# Substitutions in a minibinder against GDP-mannose mannosyl hydrolase

The target was GDP-mannose mannosyl hydrolase, a bacterial enzyme. Its site for the binder comprised the end of a helix near the C-terminus, together with neighbouring loops and strands.

Target sequence: MAVVTGVGVIIVNPQGEILLGKRCGRHAPFWSIPGGHLDAGETFEQCAQREIAEETGLLIDAPRFVGVSNNLQTWRAEGKHTVSVCLQVAHPGGQAELKEPDKCAEWRWCSPEHLPEPHFEASRTAIRLWLSGQAYLPNA

Starting minibinder, 83 residues: SLMTEEELFEKVSKVYKKSPKEAYKILLKYAKKNAKATDDPFEKVRLKIIQRMLKRAVKNPNTEKIFEILFKSAMAGSEAVSQ

Computed backbone of the complex, before any changes:
């Protein structure tokens, strides 16, 4: 039961909407920002570029640091402990593709003030860090 | 002349108790000012979103649960970069 480092990416379009994916399978129908686990030897930016290309086909550039979340709610609920590095990036243009349809059923541009439900708590925390401009929110 | 974020929060919170609408109008003024003050394109987009949320809160001020979040969002970076 190792603690795993994840990277979550807030992709923002000119209208101020963010890209959210609806999960398939085990975690259906939860919504979250795209991302994945950090591989050994990667920078956070390389992980973000790789995961976004794999999941959506989008080629993001120069993602910027938002903050870090210690995802203890997911640990308490599921026995999985991740620490997420959260990044933001401008939408590079083009349409997000369902490149991993066994993991994601839908990509949707959503207003960050009206998140689709149910929503993964790690993703909700990342969005809250972004909107508040805070790099970290202590766990309760 | 510098008011801490905590001091400003207390002042705007007192306004909120009397009129949530007026408190959100104050926050909207700060969000607009801070959006004009920054050259960071990411901050401009974030603050544009915050302005939209604040405009909605002015029209429907039954959003008490999010007042502190909107305060922090409107003020983010204004005092931290003054050093």
């Amino acid at each position: 039961m190792a603690v795993v480092t994840g990277v979550g990416v807030i992709i923002v379009n000119p209208q101020g909407e963010i890209l959210l994916g609806k999960r398939c399978g085990r975690h259906a129908p939860f919504w979250s920002i795209p991302g994945g686990h950090l591989d050994a030897g990667e920078t956070f930016e390389q992980c973000a570029q790789r995961e976004i290309a794999e999941e959506t086909g989008l080629l993001i550039d120069a993602p910027r640091f938002v903050g870090v979340s210690n995802n203890l709610q997911t640990w308490r609920a599921e026995g999985k402990h991740t620490v997420s590095v959260c990044l933001q990036v401008a939408h590079p243009g083009g349409q997000a593709e369902l490149k991993e349809p066994d993991k994601c059923a839908e990509w949707r541009w959503c207003s960050p003030e009206h998140l689709p439900e149910p929503h993964f708590e790690a993703s909700r925390t990342a969005i809250r860090l972004w909107l508040s401009g805070q790099a970290y929110l202590p766990n309760a | 002349s510098l008011m801490t974020e905590e001091e400003l929060f207390e002042k705007v919170s007192k306004v909120y108790k009397k009129s949530p609408k007026e408190a959100y109008k104050i926050l909207l003024k700060y969000a607009k000012k801070n959006a004009k003050a920054t050259d960071d394109p990411f901050e401009k987009v974030r603050l544009k979103i915050i302005q939209r949320m604040l405009k909605r809160a002015v029209k429907n001020p039954n959003t008490e649960k999010i007042f502190e979040i909107l305060f922090k969002s409107a003020m983010a970076g204004s005092e931290a970069v003054s050093q």

The binder initially engaged the site mainly through helix 3, which ran from target strand residues R64, Q88 and V89, past helical L131, to loop residues E113 and H114. All structures and effects on binding described here were computed, not measured. Each mutant was compared with the parent sequence, meaning the best design up to that point.

## R56F

The R56F mutant ranked far lower than the starting design and was set aside. In helix 3, R56 had formed a salt bridge with target E113 and hydrogen-bonded to H114, whereas phenylalanine left no reliably modelled complex. The bulky ring may have suited this polar loop poorly, so the result did not prove that arginine itself was needed.

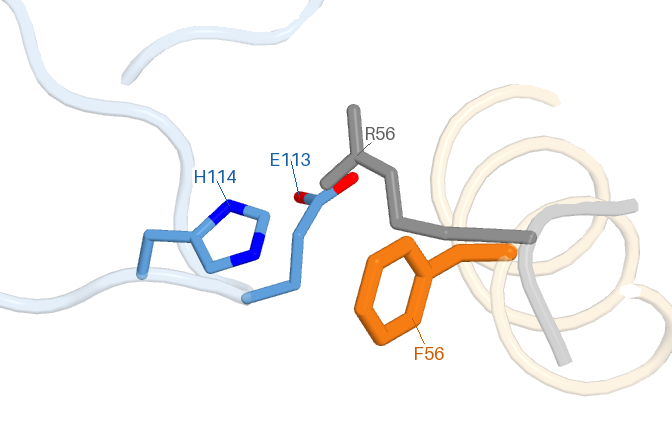
R56F beside target E113 and H114, with the old side chain gray, the new one orange and target residues blue. Dashes in these pictures mark polar contacts in a single prediction; only those that persist from model to model count as bonds in the text.

## I49V

I49V gave a large predicted gain, and the mutant became the parent sequence. Isoleucine in helix 3 had rested against target G16, P112 and W130. Valine kept G16 and P112 but met L131 in place of W130, while binder K48 gained a hydrogen bond to the backbone of target P14. The shorter hydrophobic side chain probably let the helix settle more snugly.

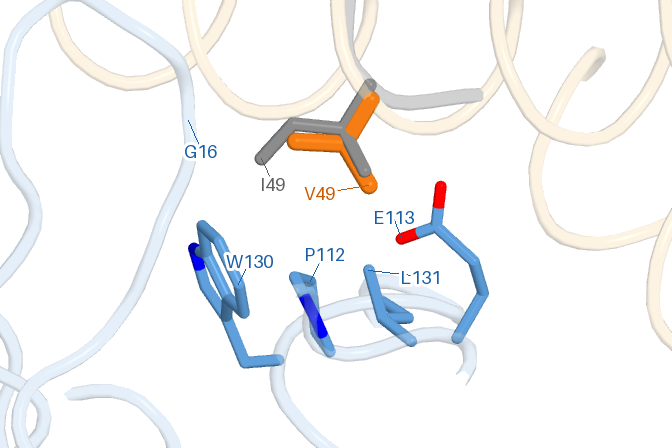
I49V among target G16, P112, E113, W130 and L131.

## I50V + K65Y

The I50V + K65Y mutant ranked higher, and both substitutions were carried forward. V50 in helix 3 only grazed target L131, against which isoleucine had packed. Y65 in helix 4 brushed target E113 and H114, where lysine had made no lasting contact. Elsewhere, binder M53 reached target L131 and binder K72 reached Q134. The benefit may therefore have been indirect, and neither substitution could be credited alone.

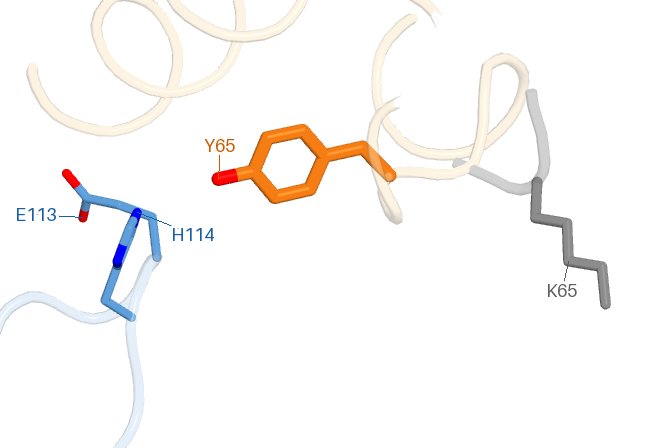
K65Y near target E113 and H114, with the old binder superimposed on the new pose.

## V49S + M53R

Combining V49S + M53R produced a large predicted loss. In the parent's helix 3, V49 contacted target G16, P112 and L131, and M53 lay against E113 and L131. The mutant could not be placed with confidence. Polar side chains plausibly suited this largely nonpolar patch poorly, although their separate effects were unresolved.

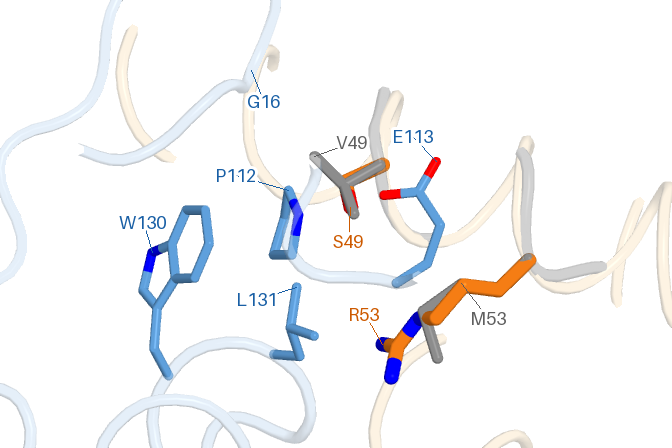
V49S + M53R overlaid on the parent's pose, near target G16, P112, E113, W130 and L131.

## R52Q

With R52Q, the design was expected to be a weaker binder. R52 in helix 3 had bridged target loops, hydrogen-bonding to the Q15 backbone and forming a salt bridge with E113. Glutamine, shorter and uncharged, merely skimmed Q15 and G16. Binder V49 shifted from target L131 to W130, binder F42 lost target V89, and binder R56 lost its hydrogen bond to H114, suggesting that R52 helped position the whole helix.

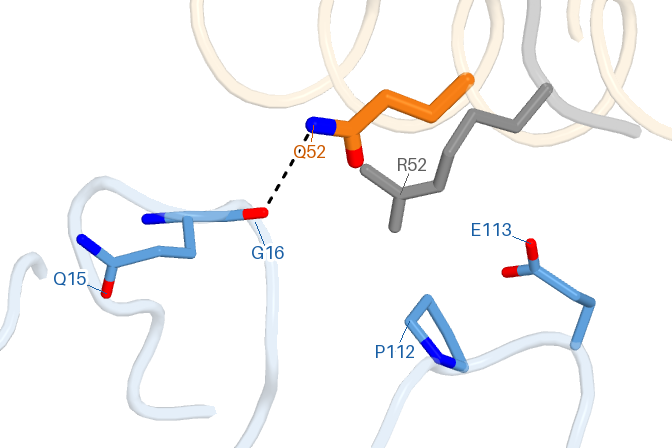
R52Q with target Q15, G16, P112 and E113.

## M53H

M53H ranked far below the parent sequence. Histidine preserved this helix 3 position's contact with target E113 but lost L131. A flexible, nonpolar methionine can mould itself against leucine, which the more rigid and polar ring apparently could not do.

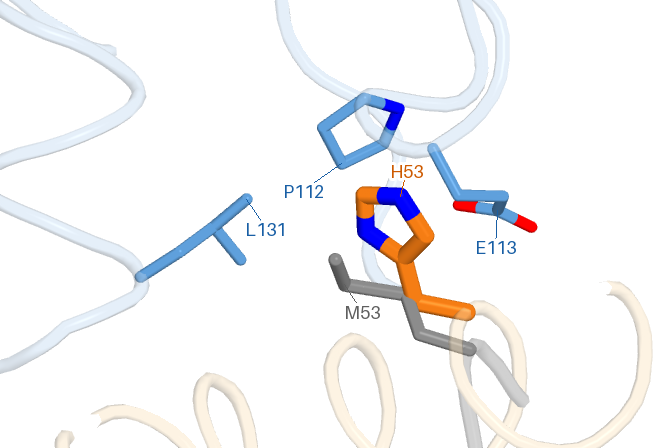
M53H beside target P112, E113 and L131.

## I69F

The I69F mutant was expected to be a stronger binder and became the parent sequence. Isoleucine in helix 4 had scarcely reached target S132, whereas phenylalanine lay against R128, L131 and S132. The larger ring probably filled unused space along the target helix, where both leucine and the hydrocarbon portion of arginine offer nonpolar surface.

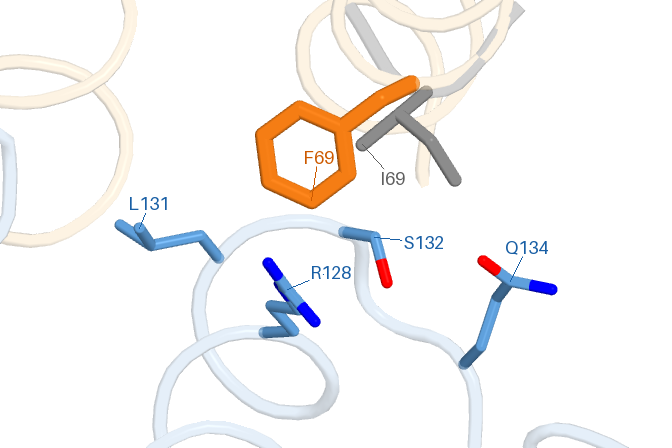
I69F with target R128, L131, S132 and Q134.

## F69Q + S73L

F69Q + S73L, both in helix 4, brought a large predicted loss. Glutamine retained only a glancing contact with target R128 in place of the ring's packing. Leucine touched target L131 and S132 but could not replace serine's hydrogen bond to the L131 backbone, and binder M53 also lost L131. Either substitution, or both, could have been responsible.

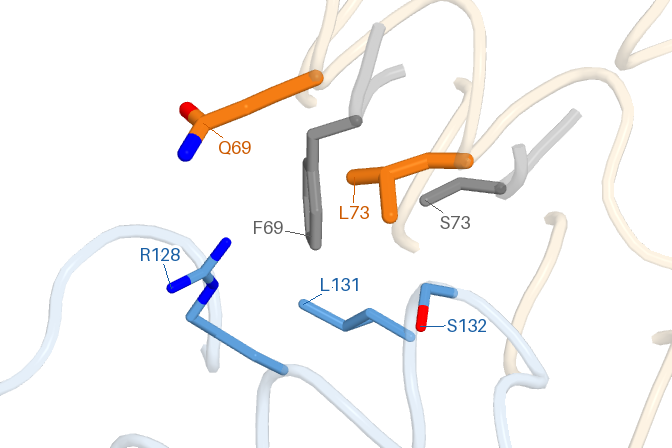
F69Q + S73L beside target R128, L131 and S132.

## S73H

On its own, S73H ranked far lower. Serine had hydrogen-bonded to the backbone of target L131, and with histidine no dependable binding mode emerged. Such a close approach to the target's main chain may have left room only for a small side chain.

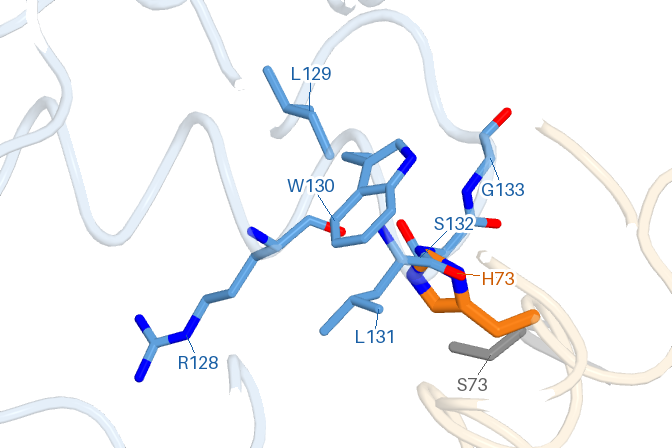
S73H overlaid on the parent's pose, alongside target R128 through G133.

## R46E + R56H

The R46E + R56H mutant was expected to be a much weaker binder. In helix 3, R46 had packed against target W130 and L131 and hydrogen-bonded to the L131 backbone, while R56 had bonded to H114. The mutant's placement was uncertain. Glutamate cannot ordinarily donate a hydrogen bond to a backbone carbonyl, which offered one explanation, but a contribution from H56 could not be excluded.

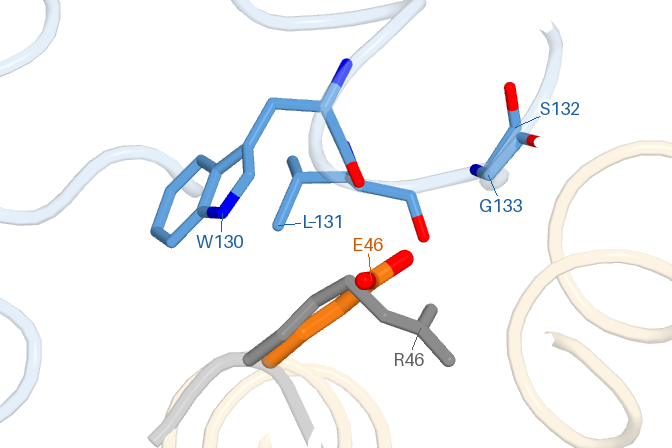
R46E overlaid on the parent's pose, near target W130, L131, S132 and G133.

## F42D

F42D resulted in a predicted loss. The helix 3 phenylalanine had covered target strand residues R64, Q88 and V89, whereas aspartate made only a salt bridge with R64. The charge pair seemingly did not compensate for the lost aromatic packing.

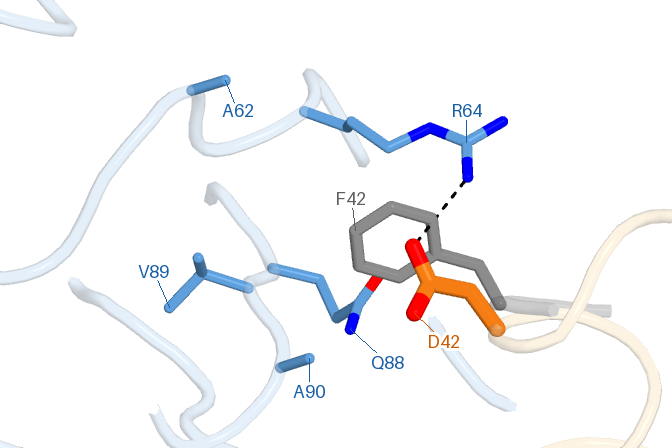
F42D with target A62, R64, Q88, V89 and A90.

## N34I + R56A

N34I + R56A ranked about level with the parent sequence, which was retained. Position 34 in helix 2 had no persistent target contact before or after, and alanine gave up R56's interactions with target H114. Unless I34 masked a loss, those interactions were dispensable in this parent. This suggested that the earlier R56F result reflected the added ring more than the missing arginine.

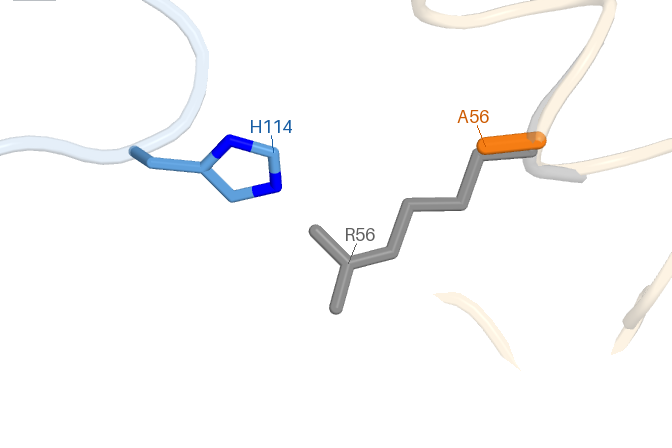
R56A near target H114.

## K72F + A76Q

The K72F + A76Q mutant ranked lower. Phenylalanine in helix 4 packed against target Q134, as lysine had. In the following loop, alanine had lightly touched target S132 and G133, and glutamine now lay against G133 and hydrogen-bonded to its backbone. These contacts did not explain the decline.

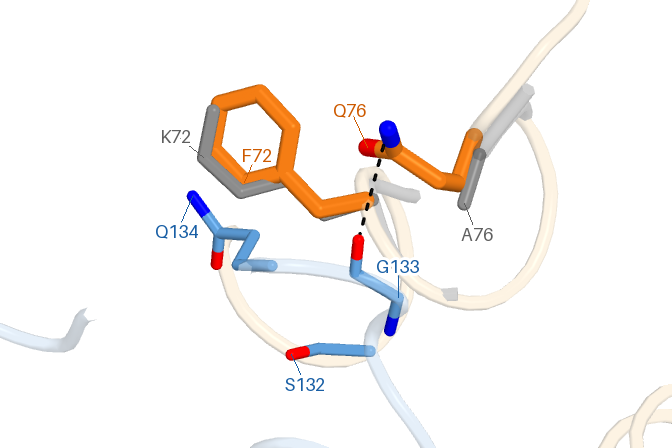
K72F + A76Q beside target S132, G133 and Q134.

## R52S + F69D

For R52S + F69D, the outcome was a predicted loss. Serine hydrogen-bonded to target E113 but lacked arginine's salt bridge and its bond to the Q15 backbone. Aspartate exchanged the ring's packing on the target helix for a salt bridge with R128. Taken together, the new polar contacts appeared to be worth less than those they replaced.

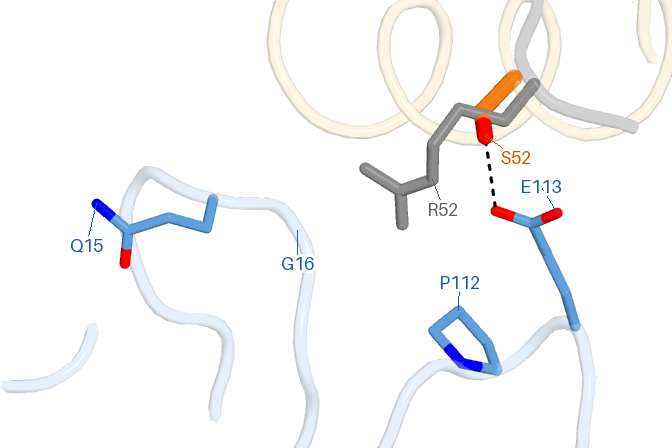
R52S with target Q15, G16, P112 and E113.

## R46W

R46W ranked far lower than the parent sequence. Arginine had combined packing against target W130 and L131 with a backbone hydrogen bond, and the tryptophan mutant had no trustworthy pose. Hydrophobic bulk seemed unable to stand in for a slender chain ending in hydrogen-bond donors.

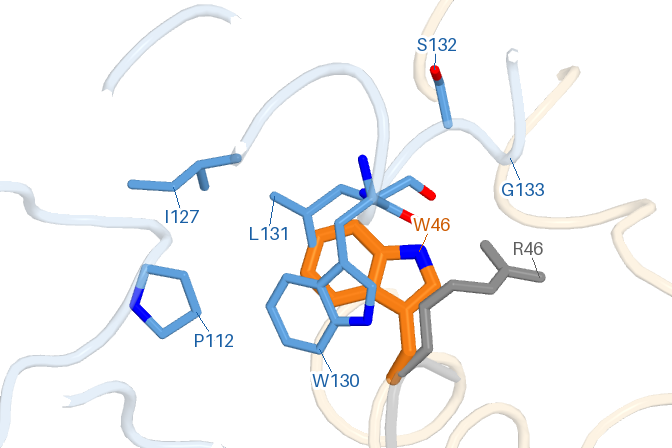
R46W overlaid on the parent's pose, near target P112, I127 and W130 through G133.

## F42Y

F42Y left predicted binding essentially unchanged and was not carried forward. Tyrosine preserved the packing against target R64, Q88 and V89 and added a hydrogen bond to the A90 backbone. The ring appeared to be what mattered, with the new bond perhaps only repaying the cost of removing water from the hydroxyl.

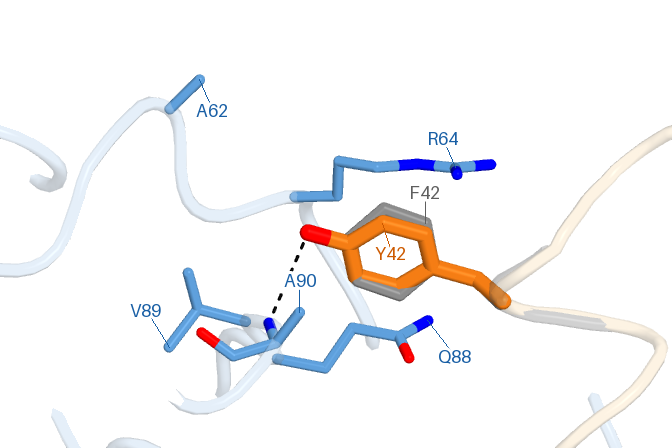
F42Y with target A62, R64, Q88, V89 and A90.

## R46S

R46S led to a large predicted loss, with no well-defined complex. Serine was presumably too short to reproduce arginine's contacts with target W130 and L131. Together with the tryptophan and glutamate mutants, it pointed to a need for arginine's particular reach and hydrogen bonding.

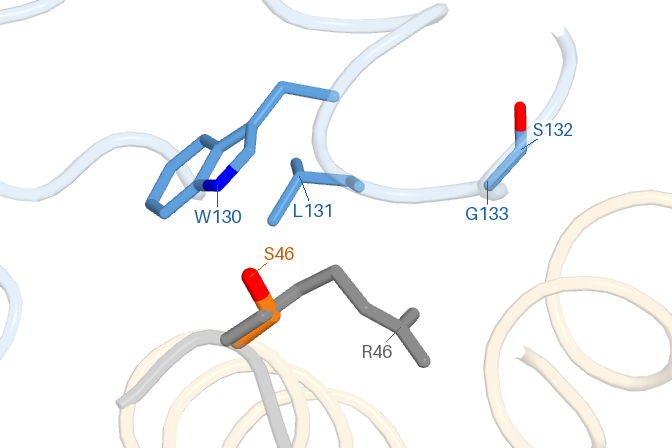
R46S overlaid on the parent's pose, near target W130, L131, S132 and G133.

## N60D

The N60D mutant ranked about the same, and the parent sequence was kept. Neither asparagine nor aspartate in this binder loop engaged the target consistently, which probably explained why the added charge mattered little.

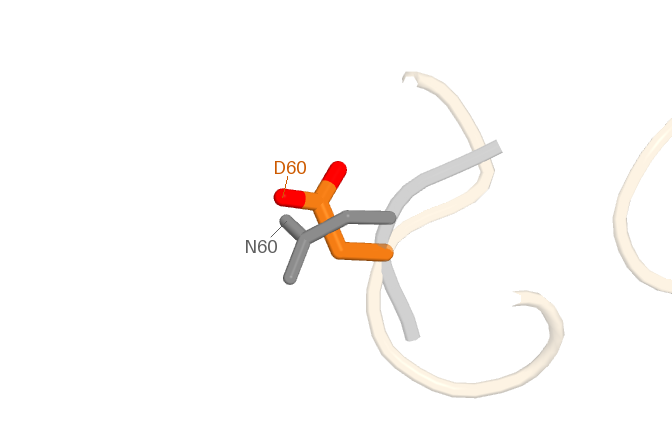
N60D, with no target residue near enough to be drawn.

## The final design

The best design carried I49V + I50V + K65Y + I69F. It ranked far higher than the starting design, and its interface was confidently predicted.

Final sequence: SLMTEEELFEKVSKVYKKSPKEAYKILLKYAKKNAKATDDPFEKVRLKVVQRMLKRAVKNPNTEYIFEFLFKSAMAGSEAVSQ

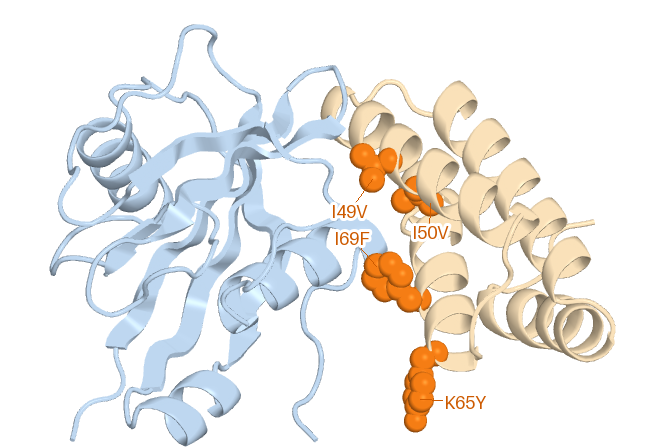
The final complex, with the target pale blue, the binder pale orange and the side chains changed from the start as orange spheres.

## What the target wants from a binder

The predictions favored nonpolar packing around target L131, supplied by a compact valine at binder position 49, a flexible methionine at 53 and a phenylalanine at 69. They also favored arginine at 46 and a small serine at 73, both hydrogen-bonded to the L131 backbone. Beyond this centre, the preferred binder had an aromatic ring at 42, either phenylalanine or tyrosine, over the target strands, and an arginine at 52 linking target Q15 and E113.

Changes to avoid, by the same predictions, were replacing binder R46, enlarging S73, shortening R52, putting polar residues into the central patch, and trading aromatic packing for a salt bridge. Binder positions 34 and 60 appeared tolerant of the substitutions tried, while position 56 appeared to accept alanine but not phenylalanine.